The starting design was a 64-residue minibinder that laid its second and third helices against phage repressor protein CI from Enterobacterales. All structures and binding effects here were predicted by a model, and none is an experimental finding.

Target sequence: MRSIKVGNDSGGRDAINRLIEAYNFSTRQQLCDHLSVSKSTMANRYLRDSFPAEWIIQCALETGVSLLWLATGQGEKDDHQGLDKKGNGEPKGSYDVNPKRIKPLSKIIAPEIDKLSLKSGELIEDGKVILDSSLIPAEVGNPAIVEHENSFYLIDRNLRQLVNGLWLINIDEINSLARLSRLPGNRLIVEQGSTSFECSIDDIEVLGRALSTIKSI

Starting binder: SSGDEALGVAFTEDLENLTPEERRLGASFVYALRLRASHPGDEEIDAAVRELKRLVMPIYEAAQ

Modelled complex:
């Protein structure tokens, strides 16, 4: 299984400090209250230095503070791209957020993630969930949760390069979670539970890569 | 739109040696795309996608 790259997902503390500044708050508790986020969630994000992309976007939409500054600290906090850069010659594409007022969004801005159940080779739609973004690596573009044998797997359905790891695959219309190992000549070793076999990469359809798992006990 | 999704995939899989700041912009762009998919027609989310695309496009072009 490809491990999540914790060391490459950084800058969360600095981003949280910029959020506090953008909202004109004085404390992390005020930010928690505004975002409707628990103190433990905020503390964990801060301790892990986990970058909060969802809060960055919400803050920019509510305050009009620069997305570049919020995300990276670069540029000016009040630099509303296009208004201050007229000399660059490009017509601005702008989002019209009033920077002089904090306007809470009337709806929760959080992506829903498909939940699927894998039973006896069948992949069944099983609703949607909302996950805290700290549980989803920043580079995951098409996440889904797959439940299989009392475990939950975070799958990225956008991964295209077939590297060694745990994958959701289809062989002859049967879906499974299988560990794949690449061999020369576009061959694979496929491990499914207690069985393994060799096949060609052309014998399988790849549905996604398992990035993390949550097991009972 | 379909070009936006391919650009997002590039920041998740194809581009290497991004600086930490470039990764954060890419992550913000990928998240904004997920929000747009969940809230179709939302003008404020669409605007955020456009602005983040403007910010990440030079990074993508430099890597080509």
């Amino acid at each position: 299984m490809r491990s999540i790259k914790v060391g490459n997902d950084s800058g969360g503390r600095d981003a949280i400090n910029r959020l506090i500044e953008a909202y004109n708050f004085s404390t992390r508790q005020q930010l928690c209250d505004h975002l409707s986020v628990s103190k433990s969630t905020m503390a964990n994000r801060y301790l892990r230095d986990s970058f909060p992309a969802e809060w960055i976007i919400q803050c920019a939409l509510e305050t009009g503070v620069s997305l570049l500054w919020l995300a990276t600290g670069q540029g000016e906090k009040d630099d509303h791209q296009g208004l201050d850069k007229k000399g660059n010659g490009e017509p601005k594409g702008s989002y019209d957020v009033n920077p002089k007022r904090i306007k809470p969004l009337s709806k929760i801005i959080a992506p829903e993630i498909d939940k699927l159940s894998l039973k006896s080779g069948e992949l069944i739609e099983d609703g949607k969930v909302i996950l805290d973004s700290s549980l989803i690596p920043a580079e995951v573009g098409n996440p889904a949760i797959v439940e299989h044998e009392n475990s939950f797997y975070l799958i990225d359905r956008n991964l295209r390069q077939l590297v060694n790891g745990l994958w959701l695959i289809n062989i002859d219309e049967i879906n499974s979670l299988a560990r794949l190992s690449r061999l020369p000549g576009n061959r694979l070793i496929v491990e499914q539970g207690s069985t393994s076999f060799e096949c060609s990469i052309d014998d399988i359809e790849v549905l996604g890569r398992a990035l993390s798992t949550i097991k009972s006990i | 739109s379909s070009g936006d999704e391919a650009l997002g995939v590039a920041f998740t899989e194809d581009l290497e040696n991004l600086t930490p700041e470039e990764r954060r912009l890419g992550a913000s762009f990928v998240y904004a795309l997920r929000l747009r998919a969940s809230h179709p027609g939302d003008e404020e989310i669409d605007a955020a996608v456009r602005e983040l695309k403007r910010l990440v496009m030079p990074i993508y072009e430099a890597a080509q």

The binder's L25, Y31, L35, L52 and L55 covered a largely hydrophobic stretch of the target that included I57, L67, L68 and I109. Around it, binder R24 hydrogen-bonded to target S10, and binder D42 formed a salt bridge with target K107. Every substitution below was in the binder, and each mutant was compared with its parent, the best design up to that point.

The first mutant was L35A+A48V. L35, in helix 2, had rested on target I57, I109 and P111, while A48, in helix 3, only grazed target I57, L61 and L67. With this pair, predicted affinity rose sharply, and the mutant became the parent. V48 settled against I57 and L61, whereas A35 scarcely reached I109. Valine may have filled a hydrophobic gap, though either change could have contributed.

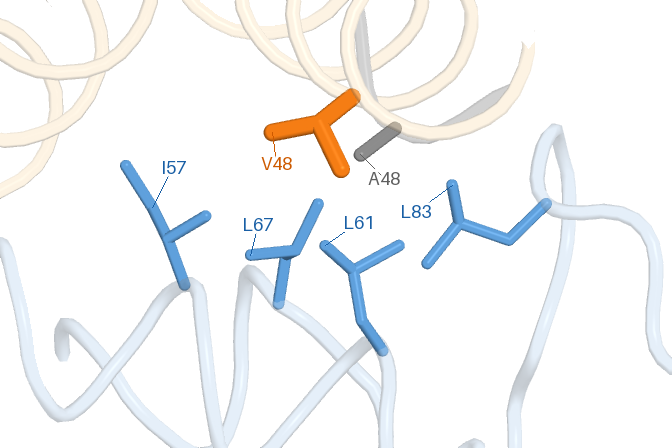
A48V beside target I57, L61 and L67, with the old side chain gray, the new one orange and target residues blue. These views use one predicted model apiece and draw its polar contacts as dashes; some don't hold up in repeat predictions, and the text doesn't count them.

In E16Q+L25I+H39N, E16 had lacked a steady partner, L25 had leaned on target L68 and T72, and H39 had hydrogen-bonded to the backbone of target I108. The combination seemed very unfavorable to modelled binding. No reliable pose emerged, but isoleucine's branching near the backbone may have fitted helix 2 poorly.

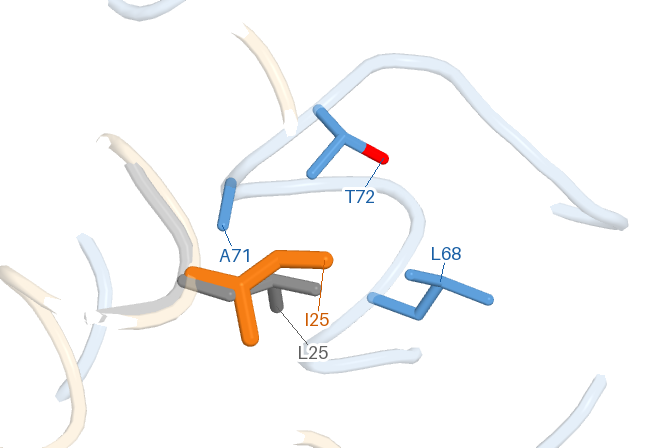
L25I laid onto the parent's pose, near target L68, A71 and T72.

E5D+E13N+A32R changed E13, which lay against target R160, and two residues that brushed target N158 and I57. It rendered the binder far less potent in the prediction. Its placement was uncertain, though a long, charged arginine beside hydrophobic I57 was a plausible problem.

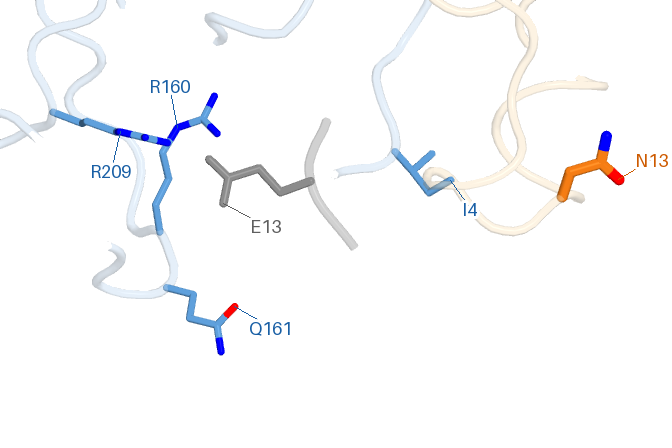
E13N laid onto the parent's pose, near target I4 and R160.

T12L+D42N+E51L replaced residues touching target E139, K107 and L67, respectively. Introducing it greatly decreased computed affinity. The model could not place this binder with confidence either; neutralizing D42, and so giving up its salt bridge, may have contributed.

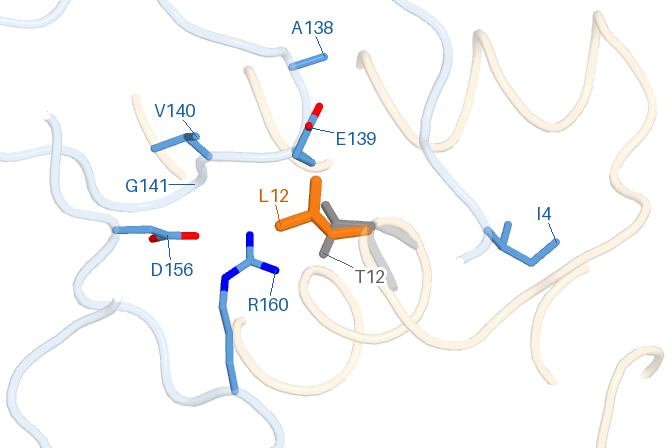
T12L laid onto the parent's pose, near target E139 and V140.

Next came E16I+L33T+L55Y. E16 had no steady contact, L33 skimmed target G141, and L55, in helix 3, met target L68. Versus the parent, this mutant was predicted to bind much worse. Y55 still met L68, and although binder Y31 lost target I57, the contacts did not clearly explain the drop.

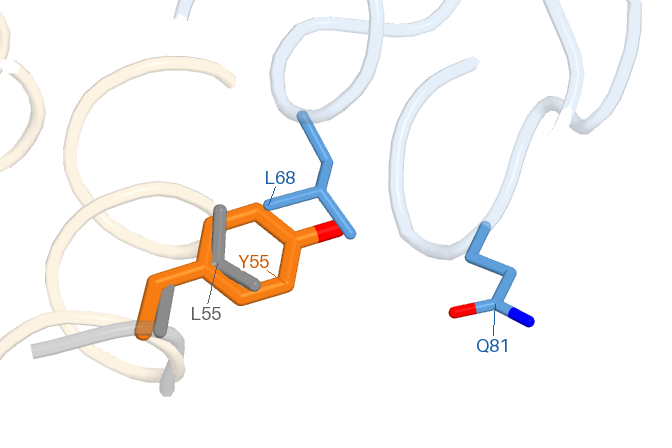
L55Y beside target L68 and Q81.

E13Q+L15I+V48A altered E13 next to target R160, the noncontacting loop residue L15, and the valine on target I57 and L61. It weakened the modelled interaction considerably. Q13 moved to target E139, and A48 kept only glancing contacts, suggesting that alanine was too small for the patch.

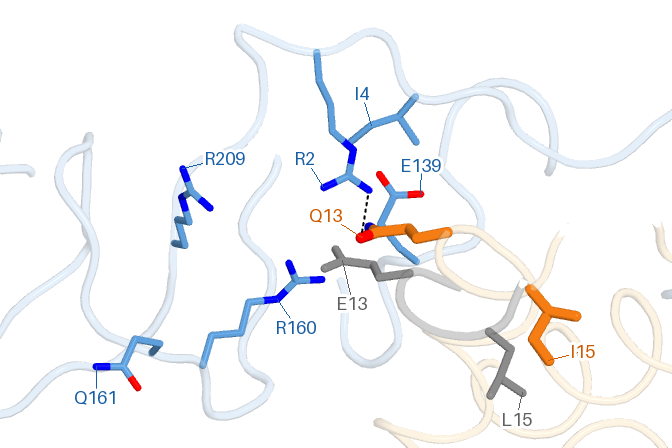
E13Q and L15I, with target I4, E139 and R160.

In Y31W+A47I, Y31 had nestled among target A53, E54, I57, P111 and S133, while A47 just reached target L83. With these substitutions, predicted affinity fell steeply. I47 found target Y95, but W31 lost I57, and binder E44 lost its salt bridge to target K107. The larger ring may have sat awkwardly.

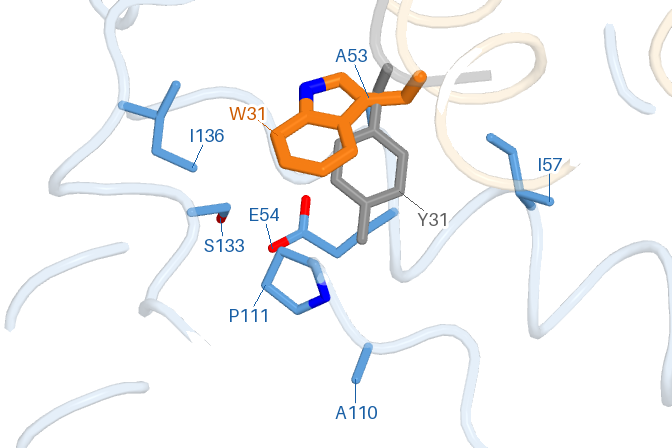
Y31W among target A53, E54, I57 and P111.

E13Y+L15E+R24L revisited E13 and L15 and replaced R24, which had hydrogen-bonded to target S10 and lain against target F51. The set appeared highly unfavorable to computed binding. The pose shifted, and E15 formed a salt bridge with target K5. L24 kept F51 but lost the bonds to S10, possibly part of the cost.

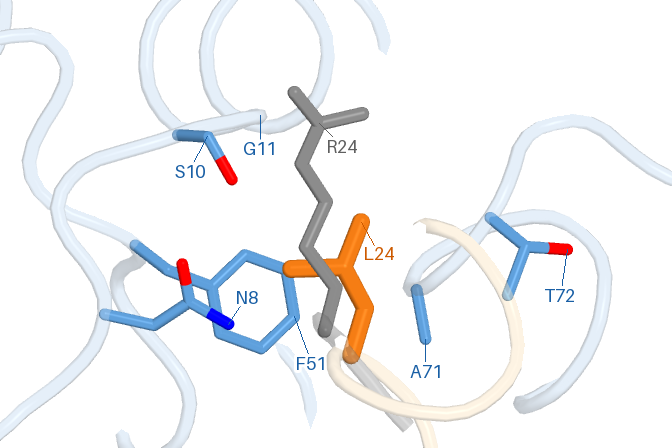
R24L beside target S10 and F51.

Y31W+S38A paired the tryptophan with a change at S38, which had touched target P111 and hydrogen-bonded to the backbone of target E112. It left the binder much less potent in the model. W31 again missed target I57, and A38 had no hydroxyl to bond with. Either loss could have mattered.

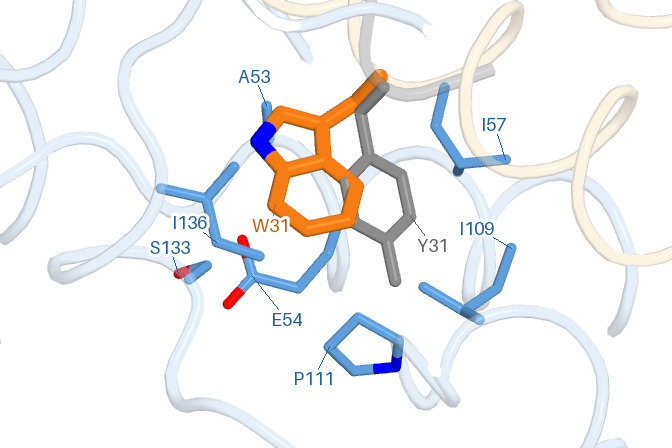
Y31W with target E54, I57, I109 and P111.

In T12D+H39M+E44R, T12 had contacted target E139, H39 target I108 and I109, and E44 target L61 and K107. Introducing the three increased predicted affinity, and this mutant became the parent. In a shifted pose, R44 hydrogen-bonded to the backbone of L61, binder E21 bonded to target Q74, and binder Y31 gained target L105 and I109. D12 and M39 made only light contact, so the benefit may have come from the overall reseating.

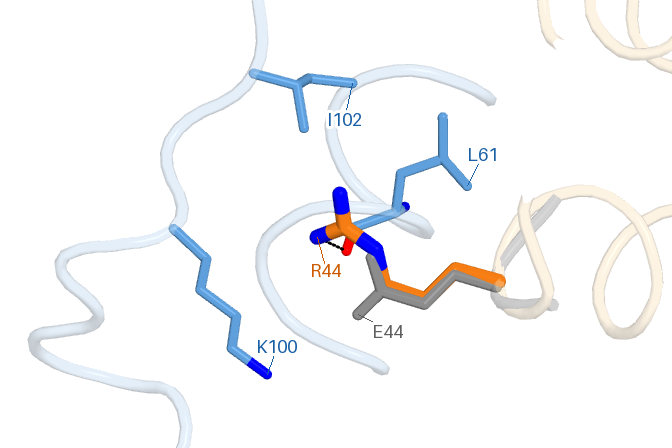
E44R near target L61, K100 and I102, with the old binder laid onto the new pose.

A10D+D42H+V48A changed two residues with no steady target contact, plus V48, now against target I57, L61 and L67. Versus the new parent, it was expected to bind far worse. No dependable pose was found, but shrinking the valine was again a suspect.

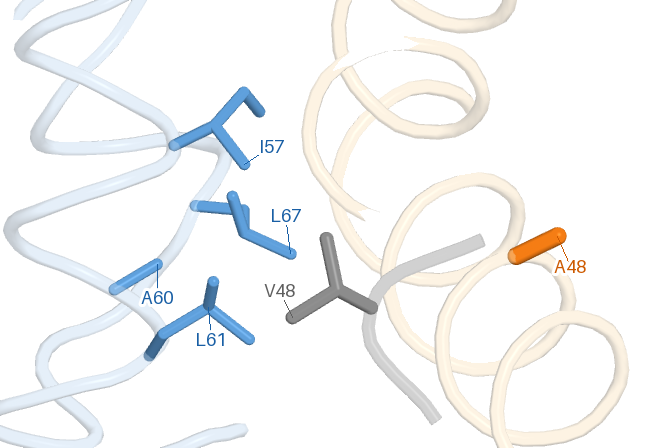
V48A laid onto the parent's pose, near target I57, L61 and L67.

F11W+R24W+I45Y put large aromatics where F11 had grazed target V6, R24 had held target S10 and F51, and I45 had met target L61. It left the predicted interaction about the same, and the parent stayed. W24 kept the S10 bonds and added target G11 and T72, while Y45 reached target L105. Losses elsewhere, including binder E21's bond to target Q74, may have offset these gains.

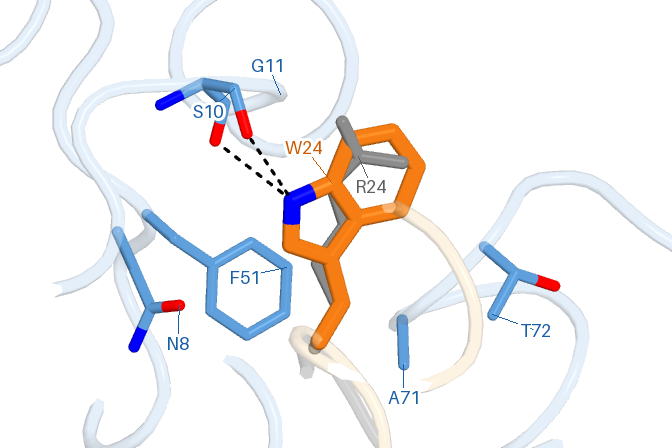
R24W among target S10, G11, F51 and T72.

In M39H+V48A, M39 had lightly touched target L61 and L105, and V48 had occupied its hydrophobic patch. With this pair, computed affinity fell. The pose shifted and H39 met target I108, but both A48 and binder Y31 lost target I57, pointing to looser hydrophobic packing.

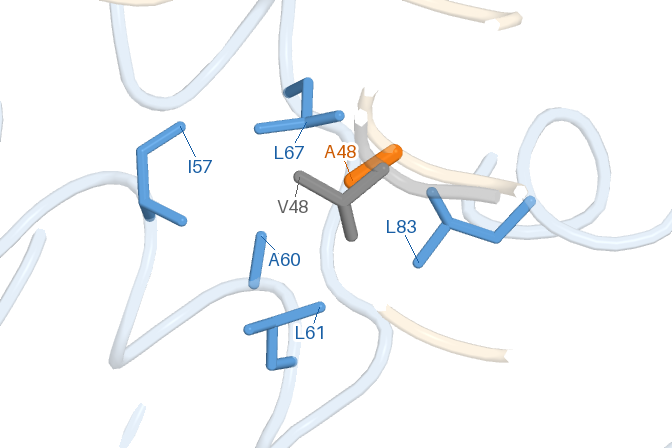
V48A beside target I57, L61, L67 and L83.

R24N+D42H replaced the arginine at target S10 and F51, along with a loop aspartate that had no steady partner. It seemed strongly unfavorable to predicted binding. The binder adopted a different pose, with N24 hydrogen-bonded to target K128. D42 may have supported the binder's own loop, something target contacts would not reveal.

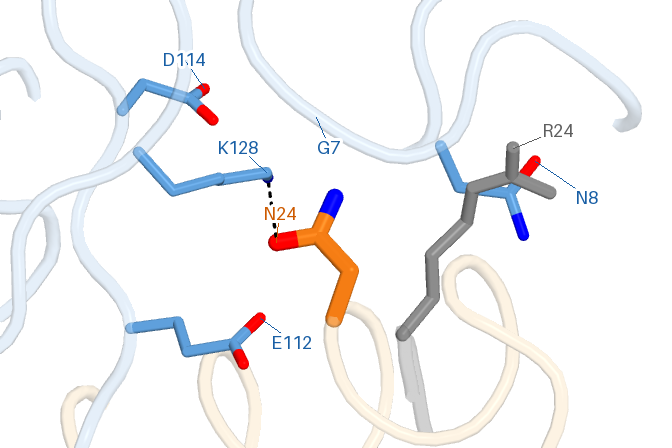
R24N near target N8, E112 and K128, with the old binder laid onto the new pose.

D42H+V48A combined the same loop change with trimming the valine on target I57, L61 and L67. It rendered the binder far less potent in the model, with no trustworthy pose. The drop exceeded that of M39H+V48A, hinting that H42 carried a cost of its own.

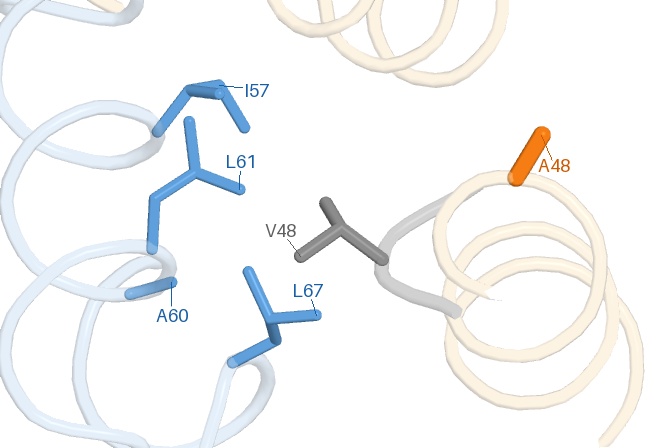
V48A laid onto the parent's pose, beside target I57, A60, L61 and L67.

In R24N+A27M+M39H, R24 had engaged target S10 and F51, A27 had also rested on F51, and M39 had brushed target L61 and L105. Introducing these increased predicted affinity, and all three were kept. The pose shifted, with N24 retaining F51 and the bond to the S10 backbone, M27 grazing target A53, and H39 lying against target I108. R24N and M39H had each appeared in a losing mutant, so their effects probably depended on the accompanying changes.

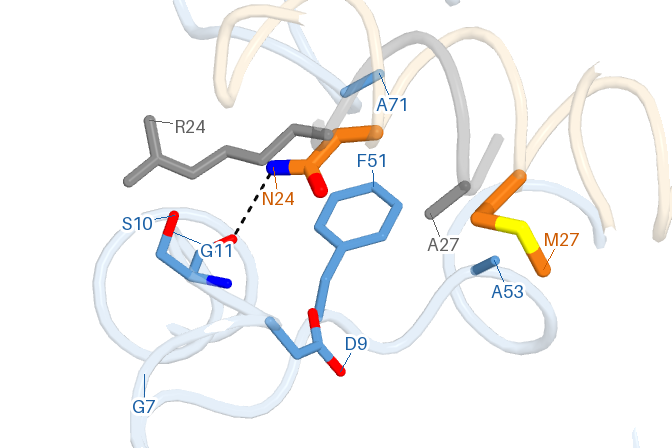
R24N and A27M with target S10, F51 and A53.

That mutant was the best overall, predicted to bind far better than the start. It carried T12D+R24N+A27M+L35A+E44R+A48V, with position 39 back at its original histidine.

Final binder: SSGDEALGVAFDEDLENLTPEERNLGMSFVYALRARASHPGDERIDAVVRELKRLVMPIYEAAQ

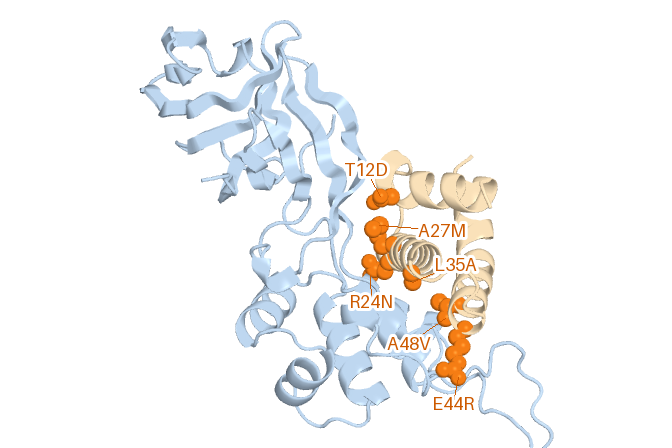
The final complex, with the target pale blue, the binder pale orange and side chains that differ from the start as orange spheres.

For this target, the predictions favored a hydrophobic face on binder helices 2 and 3. That meant valine at 48 against target I57, L61 and L67, leucines at 25, 52 and 55 over target L67 and L68, and small alanines at 32 and 35 against target I57 and I109. Binder position 24 fared best with a side chain that lay on target F51 while preserving a hydrogen bond to target S10, as arginine, tryptophan and asparagine each could. The best design also placed tyrosine at 31 against target A53 and E54, histidine at 39 against target I108, and arginine at 44 against target I102.

The predictions argued against alanine at 48, tryptophan at 31 and replacing the binder's D42 with histidine or asparagine. Every mutant that introduced one of these lost ground, though none was tested alone.